Designing a helical minibinder for the ferric uptake regulation protein

Target, the ferric uptake regulation protein from a Marinimicrobia bacterium: MKISNKIIGQFKNALSSEGMRYTNQRLEVLKDILTHHKHRDCEEIYSSLVEKKIKISRATIYRTLEVLEGHNFIRKLVLGEGSVKYERKINHPRHGHMICVESDDIIEFVDPRIEKIVDGIAAKKGYKIIKHVHQLFVKPLNNEN

Starting binder, 64 residues: NMSLPNRIGKAIIPYIQARLMRMWHAAKRAGDRPRSRRVSALLDDIEDAEMALQRVVDREQAAQ

Modelled complex:
Amino acid sequence: MKISNKIIGQFKNALSSEGMRYTNQRLEVLKDILTHHKHRDCEEIYSSLVEKKIKISRATIYRTLEVLEGHNFIRKLVLGEGSVKYERKINHPRHGHMICVESDDIIEFVDPRIEKIVDGIAAKKGYKIIKHVHQLFVKPLNNEN
Amino acid sequence: NMSLPNRIGKAIIPYIQARLMRMWHAAKRAGDRPRSRRVSALLDDIEDAEMALQRVVDREQAAQ
């Protein structure tokens, strides 16, 4: 997997700002996140790194994830029951999330019509949207309820 | 199958990390940046201890 020197430099700066050393283990956490598009918790990330033969503790992964989230490398998604999933933010275009309250499935969606509608609403009020977040909590369709 | 010193190290390190992690989060919530950076540096030192212990464990297993 190829990571630009710019991204690595930003990561080093983020770690330094938190009083943390740049280590190969922490770089491997960054690499793993940037090569996956799935929403994963800390245990799933740990399992991925173990499969790659990376010796790292869960505590180290958790601390690295906290720095990555705080410096806008990744997004943190809090599910309905309080559990947490992470996804990369860099080179991952803004999208909506449907979170199933029964299965914890997370479904990404992008529909330009939504953006067009909300932009239109804002424009009629004399505003330009600079930030827009969609998060929907859903359940499976069930015609028998 | 770990030696006694290795079993002690494995039991102690997670306890220290959990306590320091709570301190780190508390300092960050309070906006106390000097304290959060100091606790963060201590957490790095514990990570070094973890890796040192793992090297000892690896040497023991390779000698078996």

The site is built from two stretches of the target. One runs from S16, S17 and E18 at the end of a helix, through the loop G19, M20 and R21, to R26 in the next helix. The other runs from the loop K55, I56 and S57 into a helix bearing A59, T60, Y62, R63 and E66. Much of this surface is positively charged, with the acidic E18 and E66 as exceptions.

The binder meets it with two helices. In helix 1, M21, W24 and H25 lie against the patch formed by target Y62, R63 and E66. In helix 2, R33 and R37 hydrogen-bond to the target backbone around S16 and S17. Further along, binder D44, D45, E47 and D48 form salt bridges among target R21, R26 and R63, and binder D58 pairs with target K55.

All structures and outcomes here are predictions, with no binding measurements behind them. Each variant is made from, and compared with, the best design so far, called the baseline.

1. The first swap is M51Q in helix 2, where the methionine only brushes target Q25 and K55. Predicted affinity decreases, and the starting design remains the baseline. The glutamine keeps a faint contact with target Q25 but no longer reaches K55. Methionine and glutamine are similar in length, so the difference may lie in polarity: a nonpolar side chain can rest against the hydrocarbon stem of a lysine, whereas an amide prefers water or a hydrogen-bonding partner.

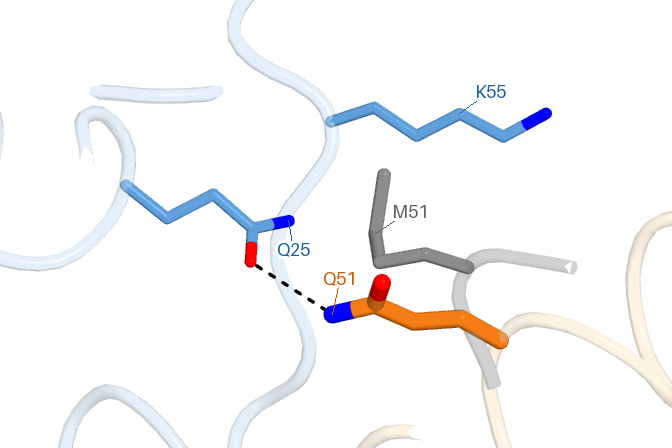
Binder swap M51Q beside target Q25 and K55, with the old side chain in gray, the new one in orange and the target residues in blue. These views use one predicted model apiece and draw its polar contacts as dashes; the discussion ignores those that don't recur across predictions.

2. This variant combines H25R in helix 1 with E47D in helix 2. The histidine lies against target Y62 and hydrogen-bonds to it, while the glutamate forms a salt bridge with target R26 and both touches and hydrogen-bonds to T60. The pair is disfavored by the calculation and is dropped. No reliable bound arrangement emerges, so the new contacts are unknown. Aspartate keeps the charge but is one carbon shorter and may fall short of its partners, and arginine may fit poorly where a compact ring sat. Either swap, or both, could be responsible.

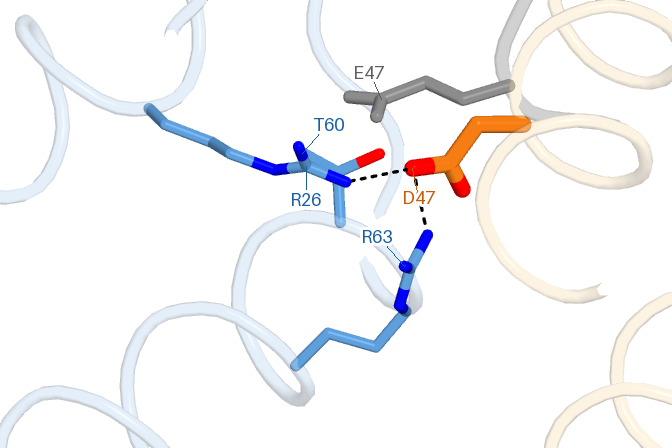
Binder swap E47D, shown with target R26, T60 and R63.

3. A41D places an acid in helix 2, at an alanine that lightly touches target G19. The modelled interaction gets weaker, so the alanine stays. The position of the aspartate cannot be established with confidence. One possible reason for the loss is that a larger, charged group has little room or water next to the target's loop backbone. A site rich in arginine does not necessarily reward negative charge at every position.

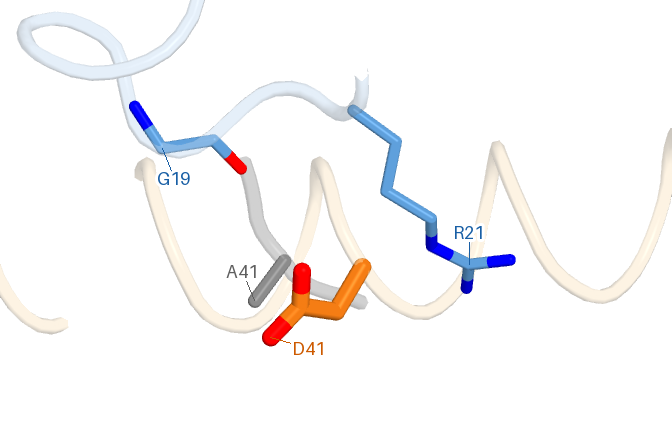
Binder swap A41D, shown with target G19 and R21.

4. L43I exchanges one isomer for another at a helix 2 position that rests against target R63. The swap is expected to reduce affinity and is not kept. The model gives no dependable placement for the isoleucine. Because the two side chains have the same size, shape is the likely issue: isoleucine branches next to the backbone, which suits a helix less well and changes the surface offered to the arginine.

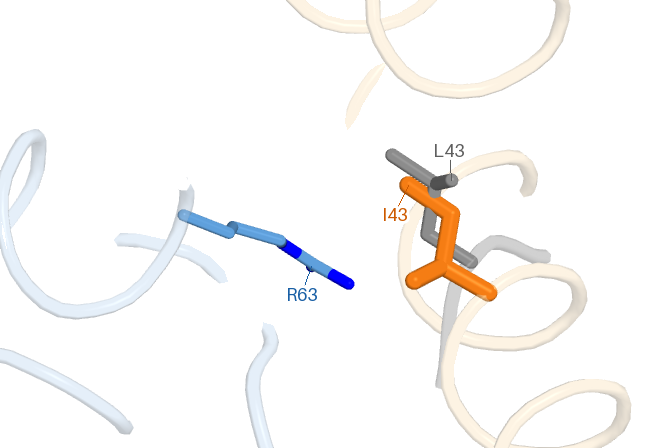
Binder swap L43I, shown with target R63.

5. D58I puts a branched nonpolar residue near the far end of helix 2, where the aspartate forms a salt bridge with target K55. Predicted affinity decreases sharply, and the baseline is unchanged. The complex is too uncertain for new contacts to be read. Isoleucine cannot form a salt bridge, which suggests that the charge pair helps to hold this end of the helix on the target.

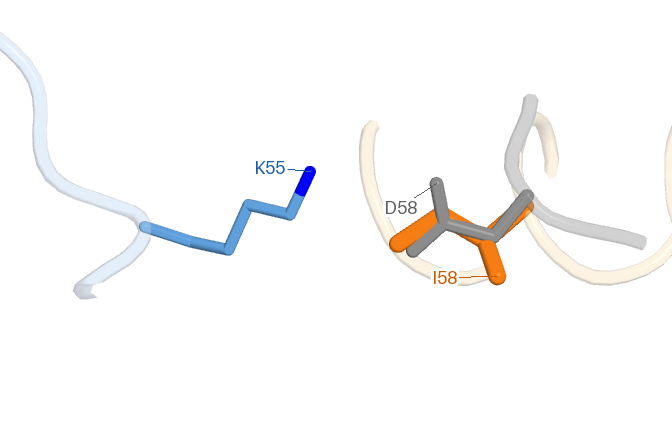
Binder swap D58I, shown with target K55.

6. D58L replaces the same aspartate, the partner of target K55, with leucine. The calculation strongly disfavors it, and D58 is retained. Again there is no trustworthy bound structure. Leucine is a good helix former, so the awkward branching of isoleucine cannot account for both results. The simpler inference is that both variants suffer from losing the carboxylate.

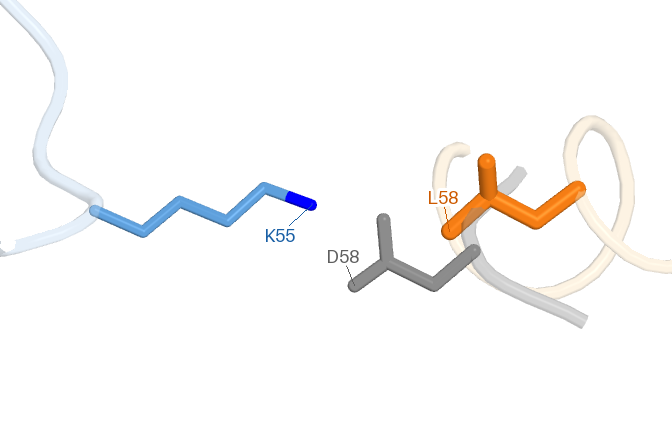
Binder swap D58L, shown with target K55.

7. M21L in helix 1 comes together with S40A in helix 2. The methionine sits against target Y62 and R63, and the serine hydrogen-bonds to target R63 and to the backbone of E18. The modelled interaction gets stronger, and both swaps enter the baseline. The leucine keeps the contacts with target Y62 and R63, while the alanine gives up the hydrogen bonds and only grazes target E18, G19, M20 and R63. Leucine may fill the same space with less flexibility to lose, and alanine may steady the helix, but neither swap is tested alone. The pair does show that a design can shed hydrogen bonds and still gain in predicted affinity.

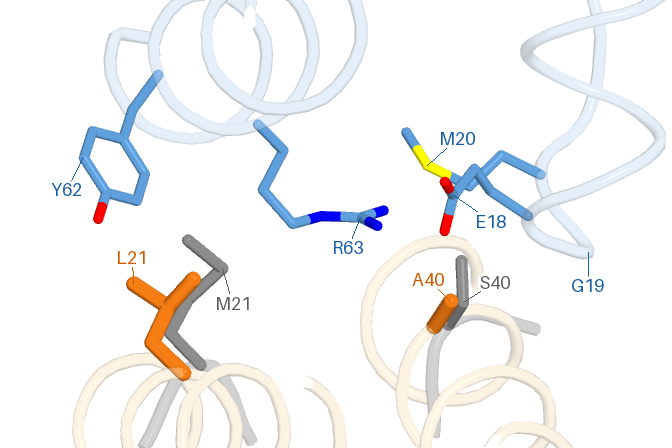
Binder swaps S40A and M21L, shown with target E18, G19, M20, Y62 and R63.

8. E47F introduces an aromatic ring in helix 2. In the current baseline, this glutamate forms salt bridges with target R26 and R63, lies against A59 and T60, and hydrogen-bonds to T60. The swap is expected to reduce affinity greatly and is discarded. The model cannot settle on how this variant sits on the target. Phenylalanine offers neither the charge nor the hydrogen bond, and its bulk probably fits badly in this polar spot. Variant 2 is consistent with a need for glutamate's reach as well, though it does not isolate that effect.

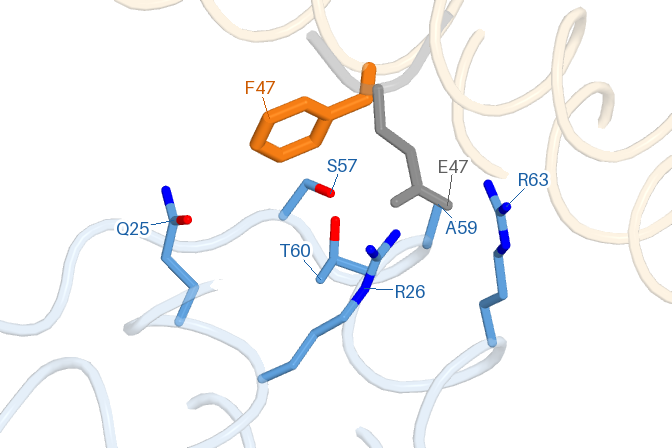
Binder swap E47F, shown with target Q25, R26, S57, A59, T60 and R63.

9. M23R changes a helix 1 methionine that has no lasting contact with the target. Predicted affinity increases, and R23 is carried forward with L21 and A40. The arginine makes no lasting contact either, so the interface does not explain the gain. A charged residue may suit this position in the binder's own fold better, but that is conjecture.

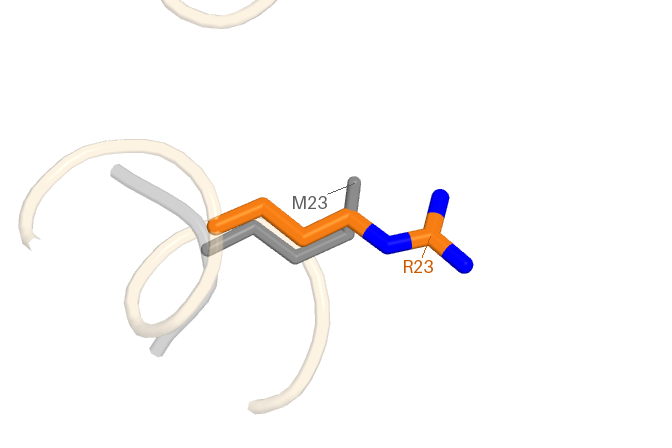
Binder swap M23R, with no target residue near enough to be drawn.

10. A18G removes the methyl group from a helix 1 alanine that does not consistently touch the target. The modelled interaction is about as strong as before, and the baseline keeps its alanine. The glycine likewise has no regular partner on the target. Glycine usually destabilizes a helix, but any such cost is not evident here.

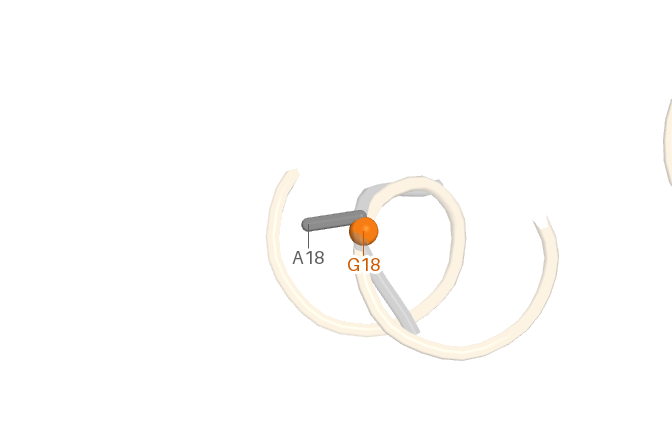
Binder swap A18G, with no target residue within drawing distance.

11. W24E puts an acid in place of the helix 1 tryptophan, whose ring lies across target R63, E66 and V67. The modelled interaction gets much weaker, so the tryptophan stays. The glutamate loses that packing and sits near the like charge of target E66. Elsewhere, binder H25 trades its packing against target E66 for a hydrogen bond, and binder E47 shifts its packing from target A59 to R63. The loss of a broad contact surface, together with charge repulsion, probably outweighs these adjustments.

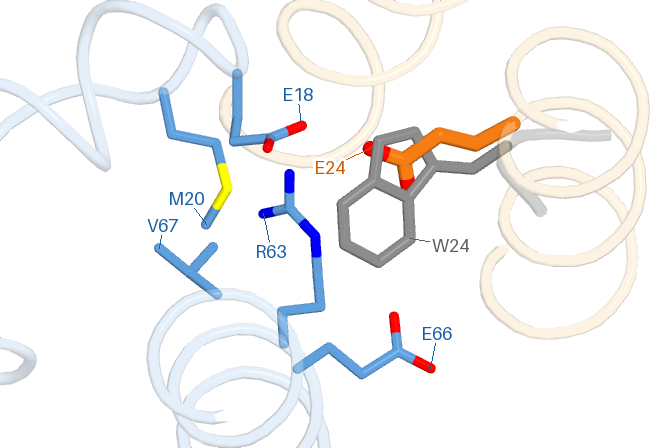
Binder swap W24E, shown with target E18, M20, R63, E66 and V67.

12. H25F exchanges one ring for another in helix 1, where the baseline histidine rests against target E66. Predicted affinity decreases by a large margin, and the swap is left behind. The phenylalanine touches both Y62 and E66 of the target, while binder E47 loses its contact with target A59. These contacts do not readily explain so large a drop. Histidine can hydrogen-bond here, as it does to target Y62 in the starting design, so a small polar ring may be a better neighbor for a tyrosine hydroxyl and a carboxylate.

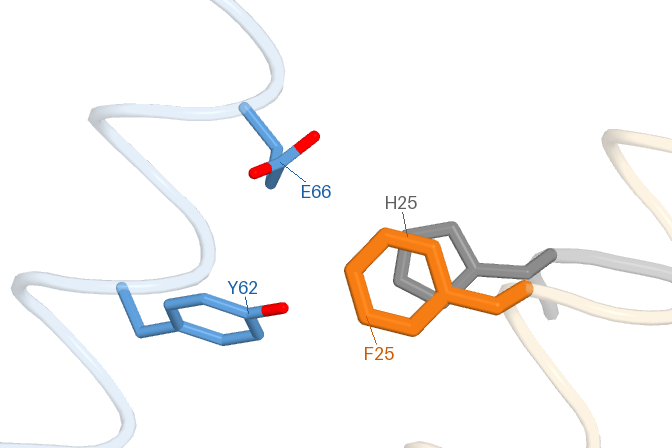
Binder swap H25F, shown with target Y62 and E66.

13. P14A replaces a helix 1 proline that makes no persistent contact with the target. The calculation favors this variant, which becomes the baseline. The alanine does not engage the target either, but on the other helix, binder E50 now nestles against target S57. Proline lacks the backbone NH needed for helical hydrogen bonding and tends to bend a helix. Replacing it may make helix 1 more regular and so improve how the whole binder is seated.

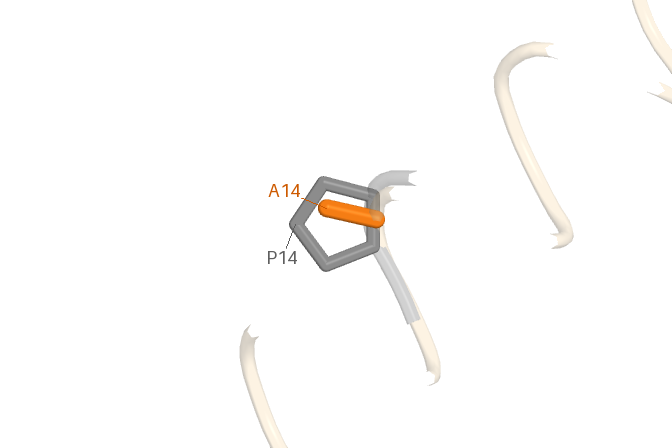
Binder swap P14A, with no target residue close enough to appear.

14. L43Y brings a tyrosine to the helix 2 position where leucine leans on target R63. This swap is strongly disfavored by the calculation, and the leucine is kept. The bound geometry is too doubtful to assign contacts. Tyrosine often stacks well with arginine, but it needs room, which may be lacking here. Taken with L43I, the result suggests a space matched to both the size and the shape of leucine.

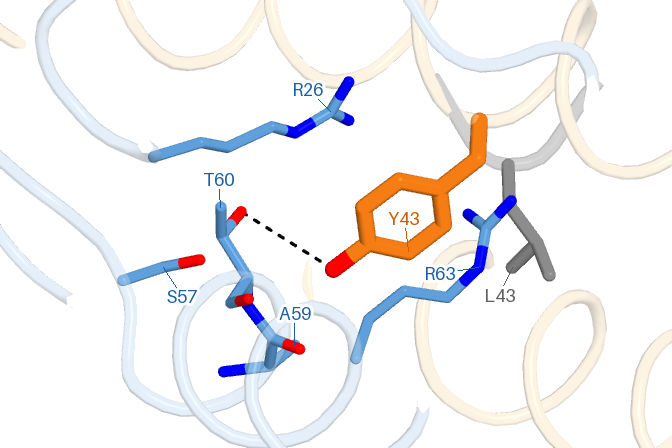
Binder swap L43Y, shown with target R26, S57, A59, T60 and R63.

15. K28E reverses the charge of a helix 1 lysine that makes only glancing contact with target E18 and E66. It is expected to reduce affinity substantially, so the baseline stands. The model yields no reliable position for the glutamate. Both target neighbors are acidic, so the swap probably turns attraction into repulsion. Charges act over a distance, and a residue can matter without close packing.

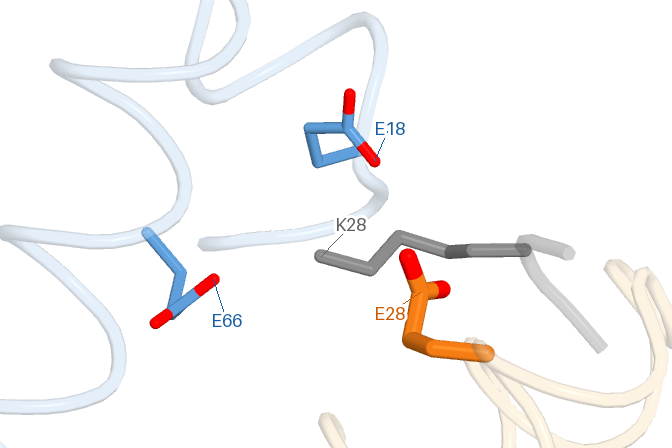
Binder swap K28E, shown with target E18 and E66.

16. E50N substitutes a shorter, neutral amide for the helix 2 glutamate that lies against target S57 and hydrogen-bonds to it. The modelled interaction gets weaker, and E50 remains. The asparagine scarcely reaches target S57. Binder E47 gains a hydrogen bond to that serine but loses its salt bridge to target R26 and its contact with A59, and binder D44 loses its salt bridge to target R21. A plausible reading is that E50 helps to keep helix 2 aligned, so that shortening it disturbs charge pairs further along.

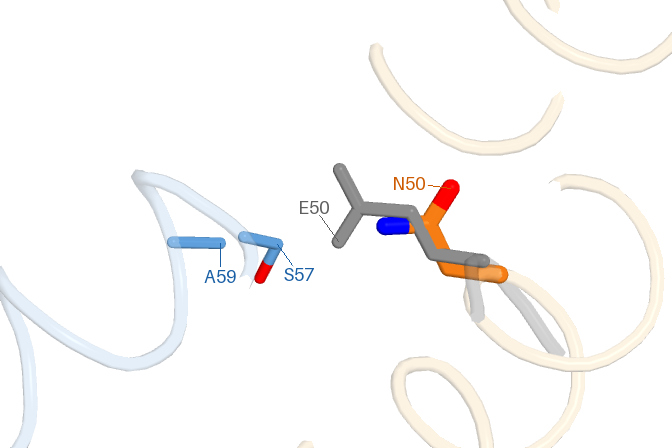
Binder swap E50N, shown with target S57 and A59.

The best design overall is variant 13, which carries P14A, M21L, M23R and S40A. The calculation favors it by a wide margin over the start, and its interface is predicted with confidence.

Final binder: NMSLPNRIGKAIIAYIQARLLRRWHAAKRAGDRPRSRRVAALLDDIEDAEMALQRVVDREQAAQ

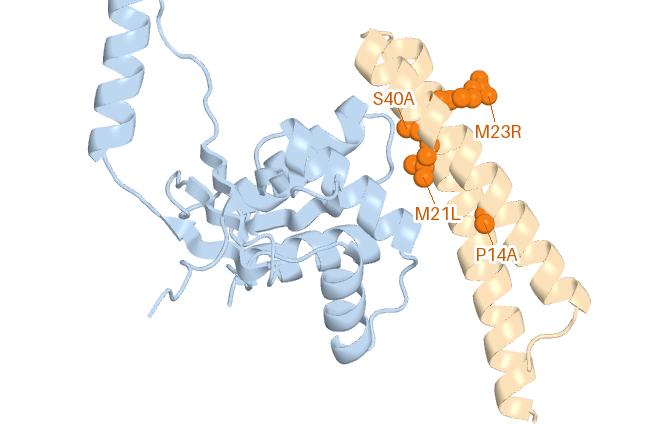
The whole final complex, with the target in pale blue, the binder in pale orange and the side chains that differ from the start as orange spheres.

What the predictions favor against this target is, first, an acidic face on helix 2 matched to the target's basic residues. Binder D44 pairs with target R21, R26 and R63, and binder D45 and D48 also pair with R21, although these three acids are never varied. The same caveat applies to binder R33 and R37, which hold the target backbone around S16 and S17. The swaps support a glutamate at binder position 47 to reach target R26, T60 and R63, a glutamate at 50 for target S57, and an aspartate at 58 for target K55.

Around these charges, the predictions favor closely fitted packing: binder L21 against target Y62 and R63, the broad ring of W24 across target R63 and E66, the polar ring of H25 beside target Y62 and E66, L43 against target R63, and M51 along target K55 and I56. They also prefer lysine to an acid at binder position 28, near target E18 and E66. Away from the interface, alanine is favored over proline at 14 and arginine over methionine at 23, while L21 and A40 are supported only as a pair.

The calculations argue against replacing binder E47 or D58 with nonpolar residues, putting an acid at 24, 28 or 41, reshaping L43, making the ring at 25 nonpolar, or placing amides at 50 or 51. Negative charge is favored where it has a well-placed partner, and the target's overall positive character is not enough to tell where it belongs.